Q: The target is a DUF4268 domain-containing protein from Gammaproteobacteria, possibly just one domain of it: MRVEIYIDCGDKLKNEQLFDRVFSEKNKIQTQIAQDLRWERLDNRRACRVAVYRDGDIDAETEILNEIRQWTIQWLLKFKEVFPPFIQRALL

The starting minibinder is: GVYVGVKDKGSPVPIYYNAYFVPKGEPPNETDPPDPEEMPAATAAAEEKLSPEARRFVASLRAELARLFPDDEVV

This is the structural model for those sequences.
Amino acid sequence: MRVEIYIDCGDKLKNEQLFDRVFSEKNKIQTQIAQDLRWERLDNRRACRVAVYRDGDIDAETEILNEIRQWTIQWLLKFKEVFPPFIQRALL
Amino acid sequence: GVYVGVKDKGSPVPIYYNAYFVPKGEPPNETDPPDPEEMPAATAAAEEKLSPEARRFVASLRAELARLFPDDEVV
């Protein structure tokens, strides 16, 4: 399973331009998050993605699902906190 | 797989913050979200295949995202 930032404005070149500009700040972003991220430009697809991955099955036992829920919320909050300023600068 | 997330309504371009739950036995990197216009139908079809417990988990997570991100669109 993963938590991701998914960039898709409907235009592959615009998505890649935005991704590349945000990626140029990879070291700053990963320092603020205190973790390495998976930067997946997805050259064979229209969209681009930045993600974190973990093992997880949605049909897991309740205790494991509680861990997955907490992990998922933590990463969605972290991404929503950290990425918007970098994305806004990349669009200027 | 099943996507649960938010669309950033404050962004001038479409940016999505998603969790993706991979079906058992499928590689995690081979499935992308559907295009935005296809997302509602694809999500509904994937969720019909979930157990009742998994559906409750997904619904509960979406409800929490709506509380955490009140200015965004839950998807």

A: All structures and outcomes here are computed predictions, untested by experiment.

Q: Binder loop residue P23 has no steady target contact. Is it correct that the P23R variant is predicted to outperform the starting design?

A: Correct, and it becomes the working design. R23 only grazes target D57, I58 and D59, but binder V22 gains a backbone hydrogen bond with target I58, and binder F21 reaches target T72. Removing proline may let the neighboring backbone settle against the target.

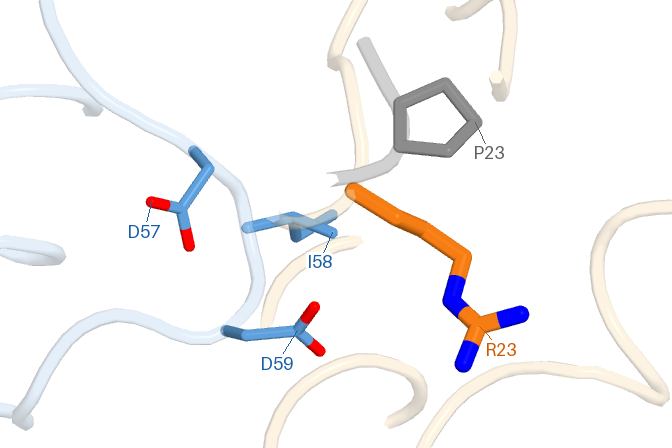
P23R is shown with the old side chain gray, the new one orange, and target D57, I58 and D59 blue. The close-ups each come from a single predicted structure, whose polar contacts are dashed; the text follows the consensus of the predictions, so the two can differ.

Q: E53, in the binder's second helix, has no steady partner in this design. Would E53R give me a better predicted binder?

A: No, an equivalent one, so E53 stays. Arginine forms a salt bridge with target E61 and rests against L65, without evident benefit.

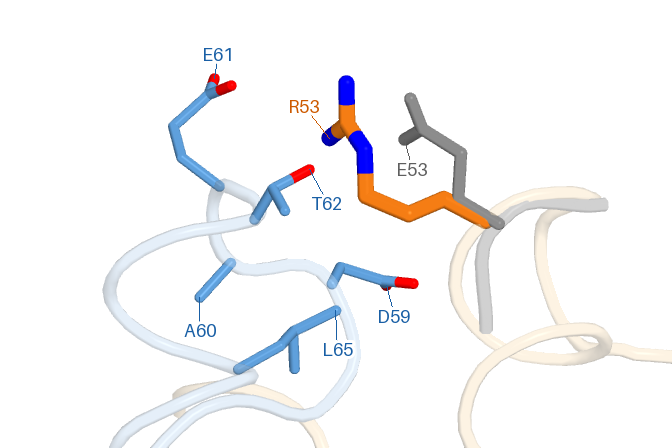
E53R is shown with target E61, T62 and L65.

Q: Binder loop residue D32 touches target Y6 and forms salt bridges with R45 and R49. Do you think D32N pushes predicted affinity up or down?

A: Neither direction, it seems, and D32 stays. Asparagine hydrogen-bonds to target R45, while binder E37 gains a salt bridge with target R46, perhaps offsetting the lost charge pairs.

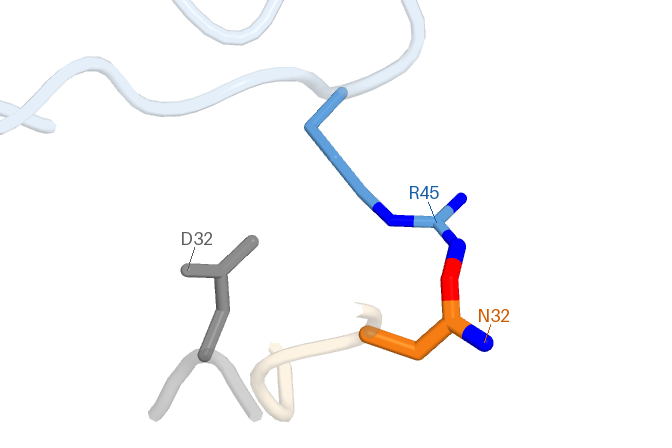
D32N appears beside target R45, with the old binder laid onto the new pose.

Q: Binder P33, in the same loop, lies against target Y6. Is the effect of P33V on predicted affinity positive, negative or null?

A: Null, so proline remains. Valine keeps the contact with target Y6 and adds R45, which suggests another small nonpolar side chain can do this job.

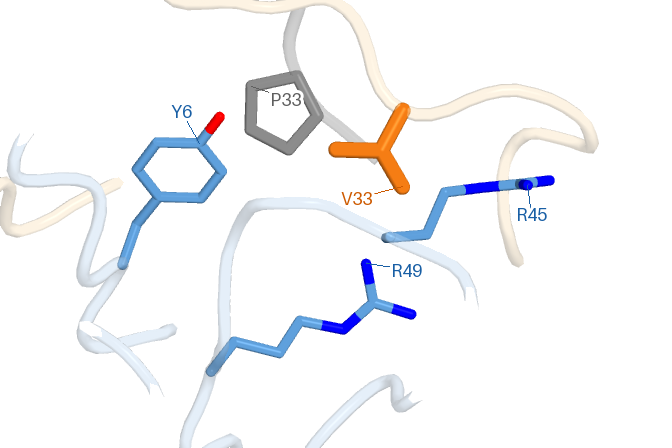
P33V appears with target Y6, R45 and R49, with the old binder laid onto the new pose.

Q: Binder loop residue E30 just brushes target R45. What does E30D do to the modelled strength of the complex?

A: Nothing notable, and it is not kept. Aspartate forms salt bridges with target R2 and R49. Such pairs may earn little where water competes for the charges.

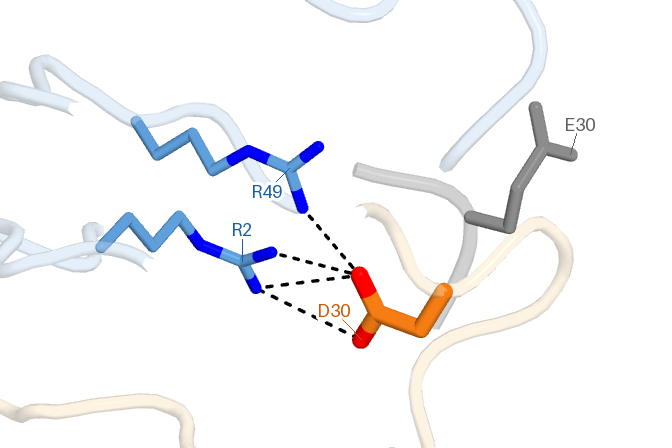
E30D is shown with target R2 and R49.

Q: Binder loop residue D35 pairs with target R46 but sits near the like-charged D8. Binder P36, in the first helix, grazes target R46. Is it correct that D35P+P36V is predicted to outperform the working design?

A: Correct, and both replacements carry forward. V36 contacts target D8 and hydrogen-bonds to it through the backbone, P35 makes only light contact, and binder P34 gains a backbone hydrogen bond to target Y6. Relieving repulsion at 35 or freeing a backbone NH at 36 could help, but this variant cannot separate the two.

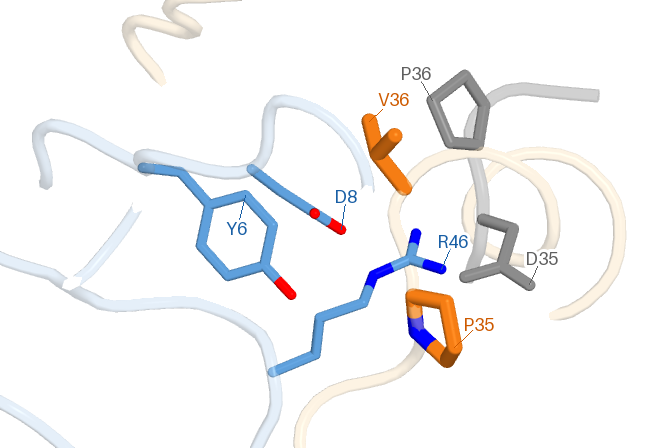
D35P+P36V is shown with target Y6, D8 and R46.

Q: Y17, on the binder's second strand, rests against target I5, F79 and K80. Would Y17K give me a better predicted binder?

A: No, a worse one, so Y17 stays. Lysine reaches the same residues, but probably covers the nonpolar surface less well than a ring, and brings a positive charge near target K80.

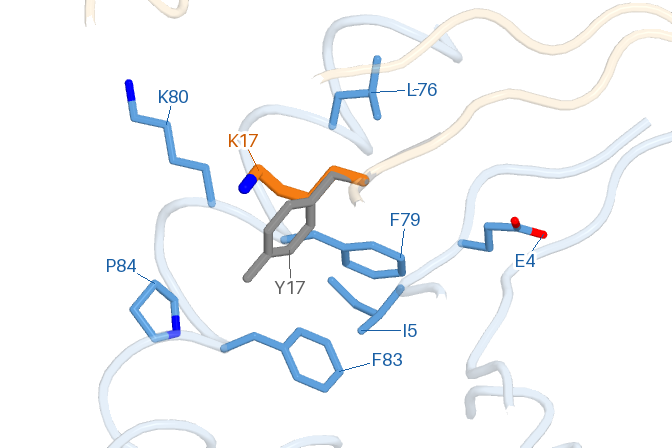
Y17K is shown with target I5, F79 and K80.

Q: Binder strand residue F21 contacts target M1, I58, I68 and T72. Binder helix residue E37 pairs with target R46 and lies near D8. Do you expect F21I+E37Q to push affinity up or down?

A: Down, by the prediction, so neither is kept. I21 touches target M1, D57 and I58 but no longer I68 or T72, and Q37 has no steady contact. The missing ring, the lost salt bridge or both could be responsible.

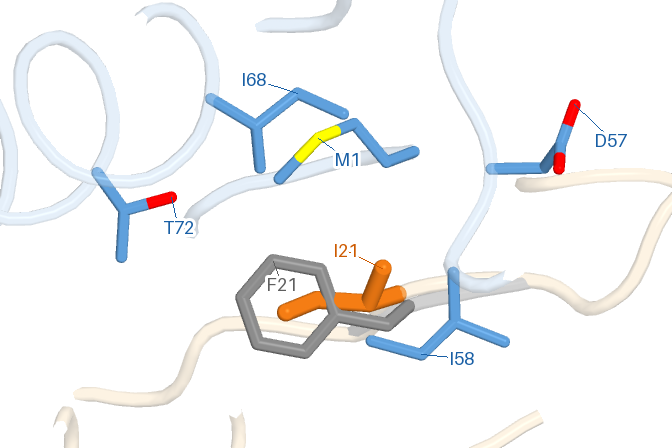
F21I is shown with target M1, D57, I58, I68 and T72.

Q: Binder strand residue A19 lightly touches target R2, V3, T72 and L76. Is the computed effect of A19I on affinity positive, negative or null?

A: Negative, and alanine remains. Isoleucine presses against target T72 and L76, while binder F21 loses target I68 and T72. The added bulk seems to displace its aromatic neighbor.

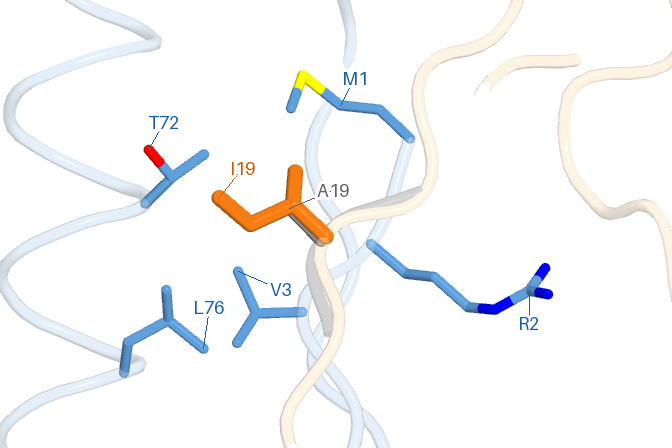
A19I is shown with target V3, T72 and L76.

Q: Binder strand residue N18 hydrogen-bonds with target E4, including backbone to backbone. What does N18H do to the predicted strength of the complex?

A: Nothing notable, so N18 stays. Histidine preserves those bonds and also touches target Y6. The backbone pairing may matter more than which polar side chain sits here.

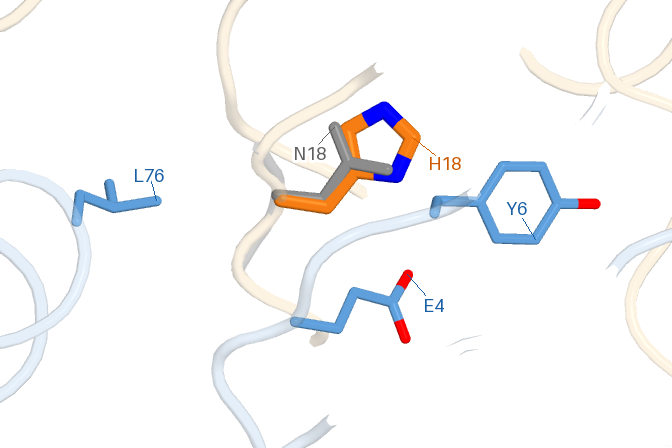
N18H is shown with target E4, Y6 and L76.

Q: E64, in the binder's second helix, forms a salt bridge with target R69. Is it correct that E64G is predicted to bind better than the working design?

A: Incorrect; it is on par, and E64 stays. Glycine has no steady target contact, so that salt bridge appears dispensable.

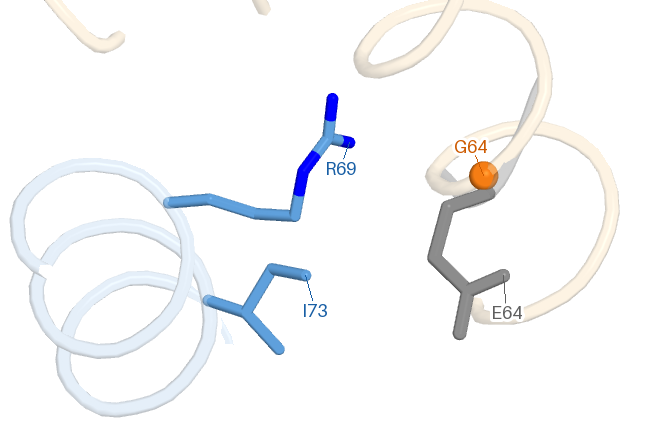
E64G is shown with target R69 and I73.

Q: Binder loop residue P35 skims target Y6, D8 and R46. Would P35H give me a better predicted binder?

A: No, an equivalent one, and proline stays. Histidine lies against target R46 and hydrogen-bonds to it. Proline itself therefore seems unnecessary at this position.

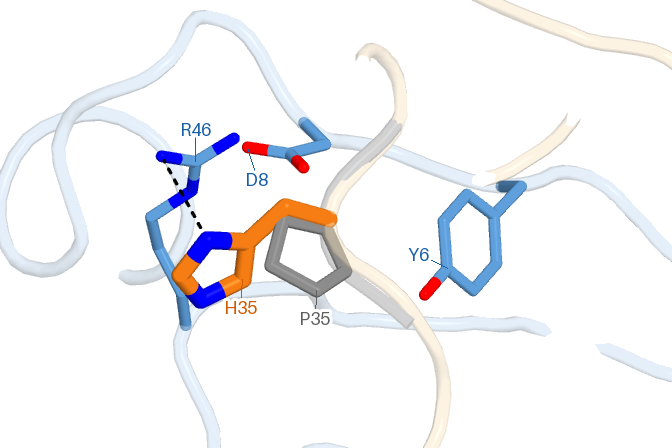
P35H is shown with target Y6, D8 and R46.

Q: Binder strand residue Y20 lies along target R2, with their backbones hydrogen-bonded. In your view, does Y20D move predicted affinity up or down?

A: Down, so tyrosine remains. Aspartate keeps the backbone bond and gains a salt bridge with target R2, but sits near the negative target E4, and binder Y3 loses its hydrogen bond to target R2. Repulsion and the loss of the ring's broad surface probably outweigh the new charge pair.

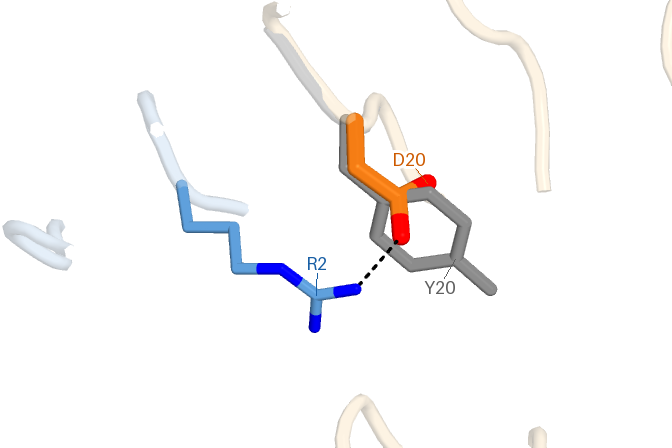
Y20D is shown with target R2.

Q: Binder P35 makes only those light contacts, while binder loop residue F69 meets target L76, L77 and K80. Is the predicted effect of P35R+F69Y on affinity positive, negative or null?

A: Null, and neither carries forward. R35 contacts target R46 despite their like charges, and Y69 retains only target K80. The contacts do not explain why this is tolerated.

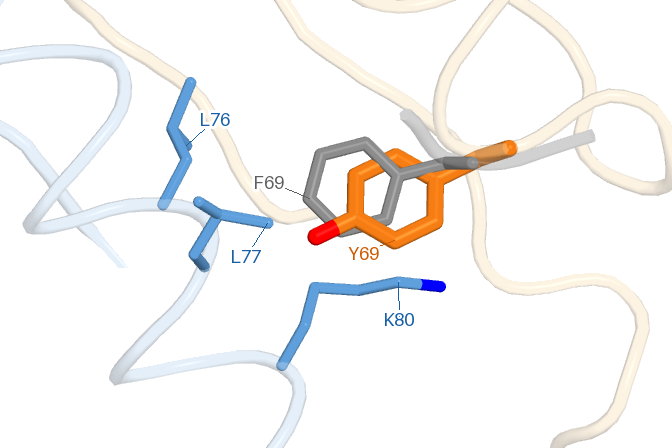
F69Y is shown with target L76, L77 and K80.

Q: Back at binder A19, with its glancing contacts to target R2, V3, T72 and L76, what does A19Y do to the modelled strength of the complex?

A: It weakens it greatly, so A19 stays. Tyrosine contacts target V3, T72 and L76 and hydrogen-bonds to the T72 backbone, but binder F21 again loses target T72. Together with A19I, this suggests there is little room here, whatever contacts a larger residue adds.

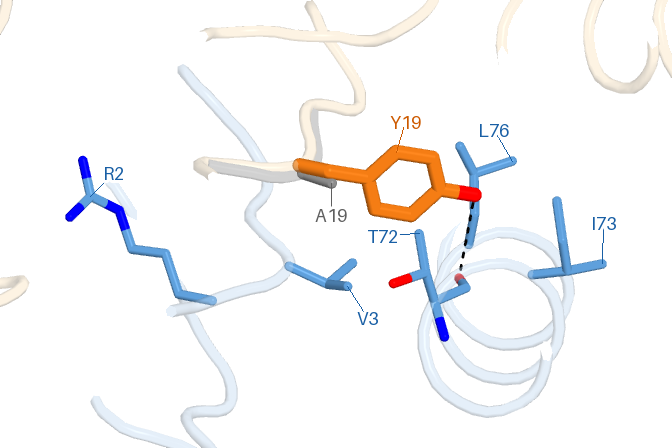
A19Y is shown with target V3, T72 and L76.

Q: Binder loop residue N29 rests on target Y53. Is it correct that N29Q is predicted to outperform the working design?

A: Incorrect; the two are on par, and N29 stays. Glutamine hydrogen-bonds to target E40 instead, while binder P28 loses target M1, R2 and Y53. The exchange may roughly balance.

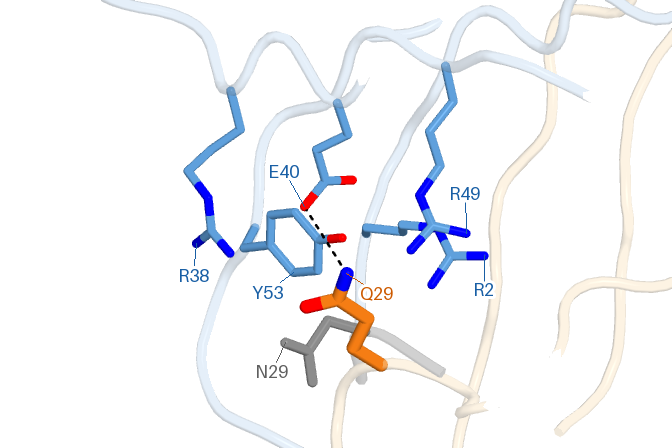
N29Q is shown with target R2, E40 and Y53.

Q: Binder loop residue P33 now touches target Y6 and L42. Would P33E give me a better predicted binder?

A: No, an equivalent one, so it is not kept. Glutamate holds both contacts and adds salt bridges with target R2 and R49. Its closeness to target E4 and the contacts lost by binder P28 may cancel any gain.

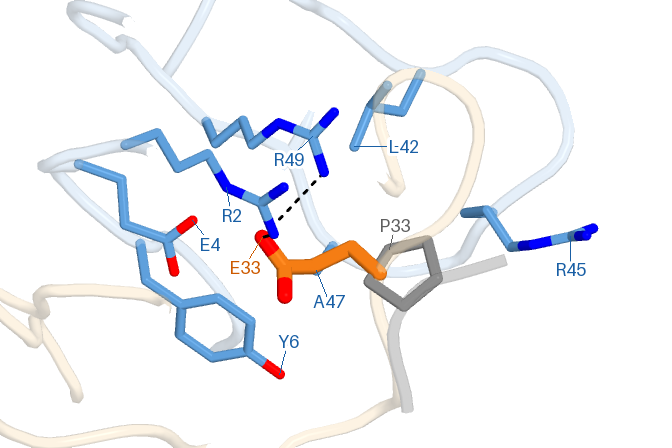
P33E is shown with target R2, E4, Y6, L42 and R49.

Q: Which design is best overall?

A: The one carrying P23R+D35P+P36V, which is predicted to bind far better than the start: GVYVGVKDKGSPVPIYYNAYFVRKGEPPNETDPPPVEEMPAATAAAEEKLSPEARRFVASLRAELARLFPDDEVV

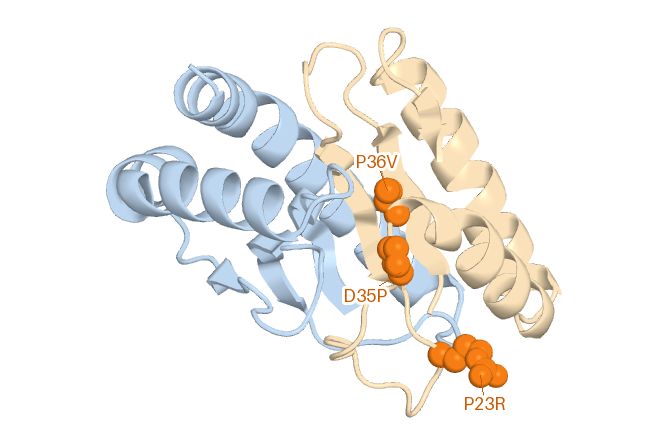
The final complex is shown with the target pale blue, the binder pale orange, and the side chains from P23R+D35P+P36V as orange spheres.

Q: What does this target want from a binder?

A: The predictions favor a strand that pairs with the target's own, with binder Y16, N18 and Y20 bonded backbone to backbone with target Y6, E4 and R2. Along it, they favor aromatic rings at binder 17 and 20, a small residue at 19, and probably phenylalanine at 21, though that is only changed alongside E37. Binder F57, L61, L65 and L68 cover the target's helix with nonpolar side chains, but no variant probes them.

Both predicted gains come with new backbone hydrogen bonds, near binder 22 to target I58 and near binder 34 to 36 to target Y6 and D8, so proline placement seems worth attention. Extra salt bridges from the loops or second helix bring no clear predicted benefit. The things to avoid are bulk at binder 19, and trading a ring for a positive charge at 17, near target K80, or a negative one at 20, near target E4.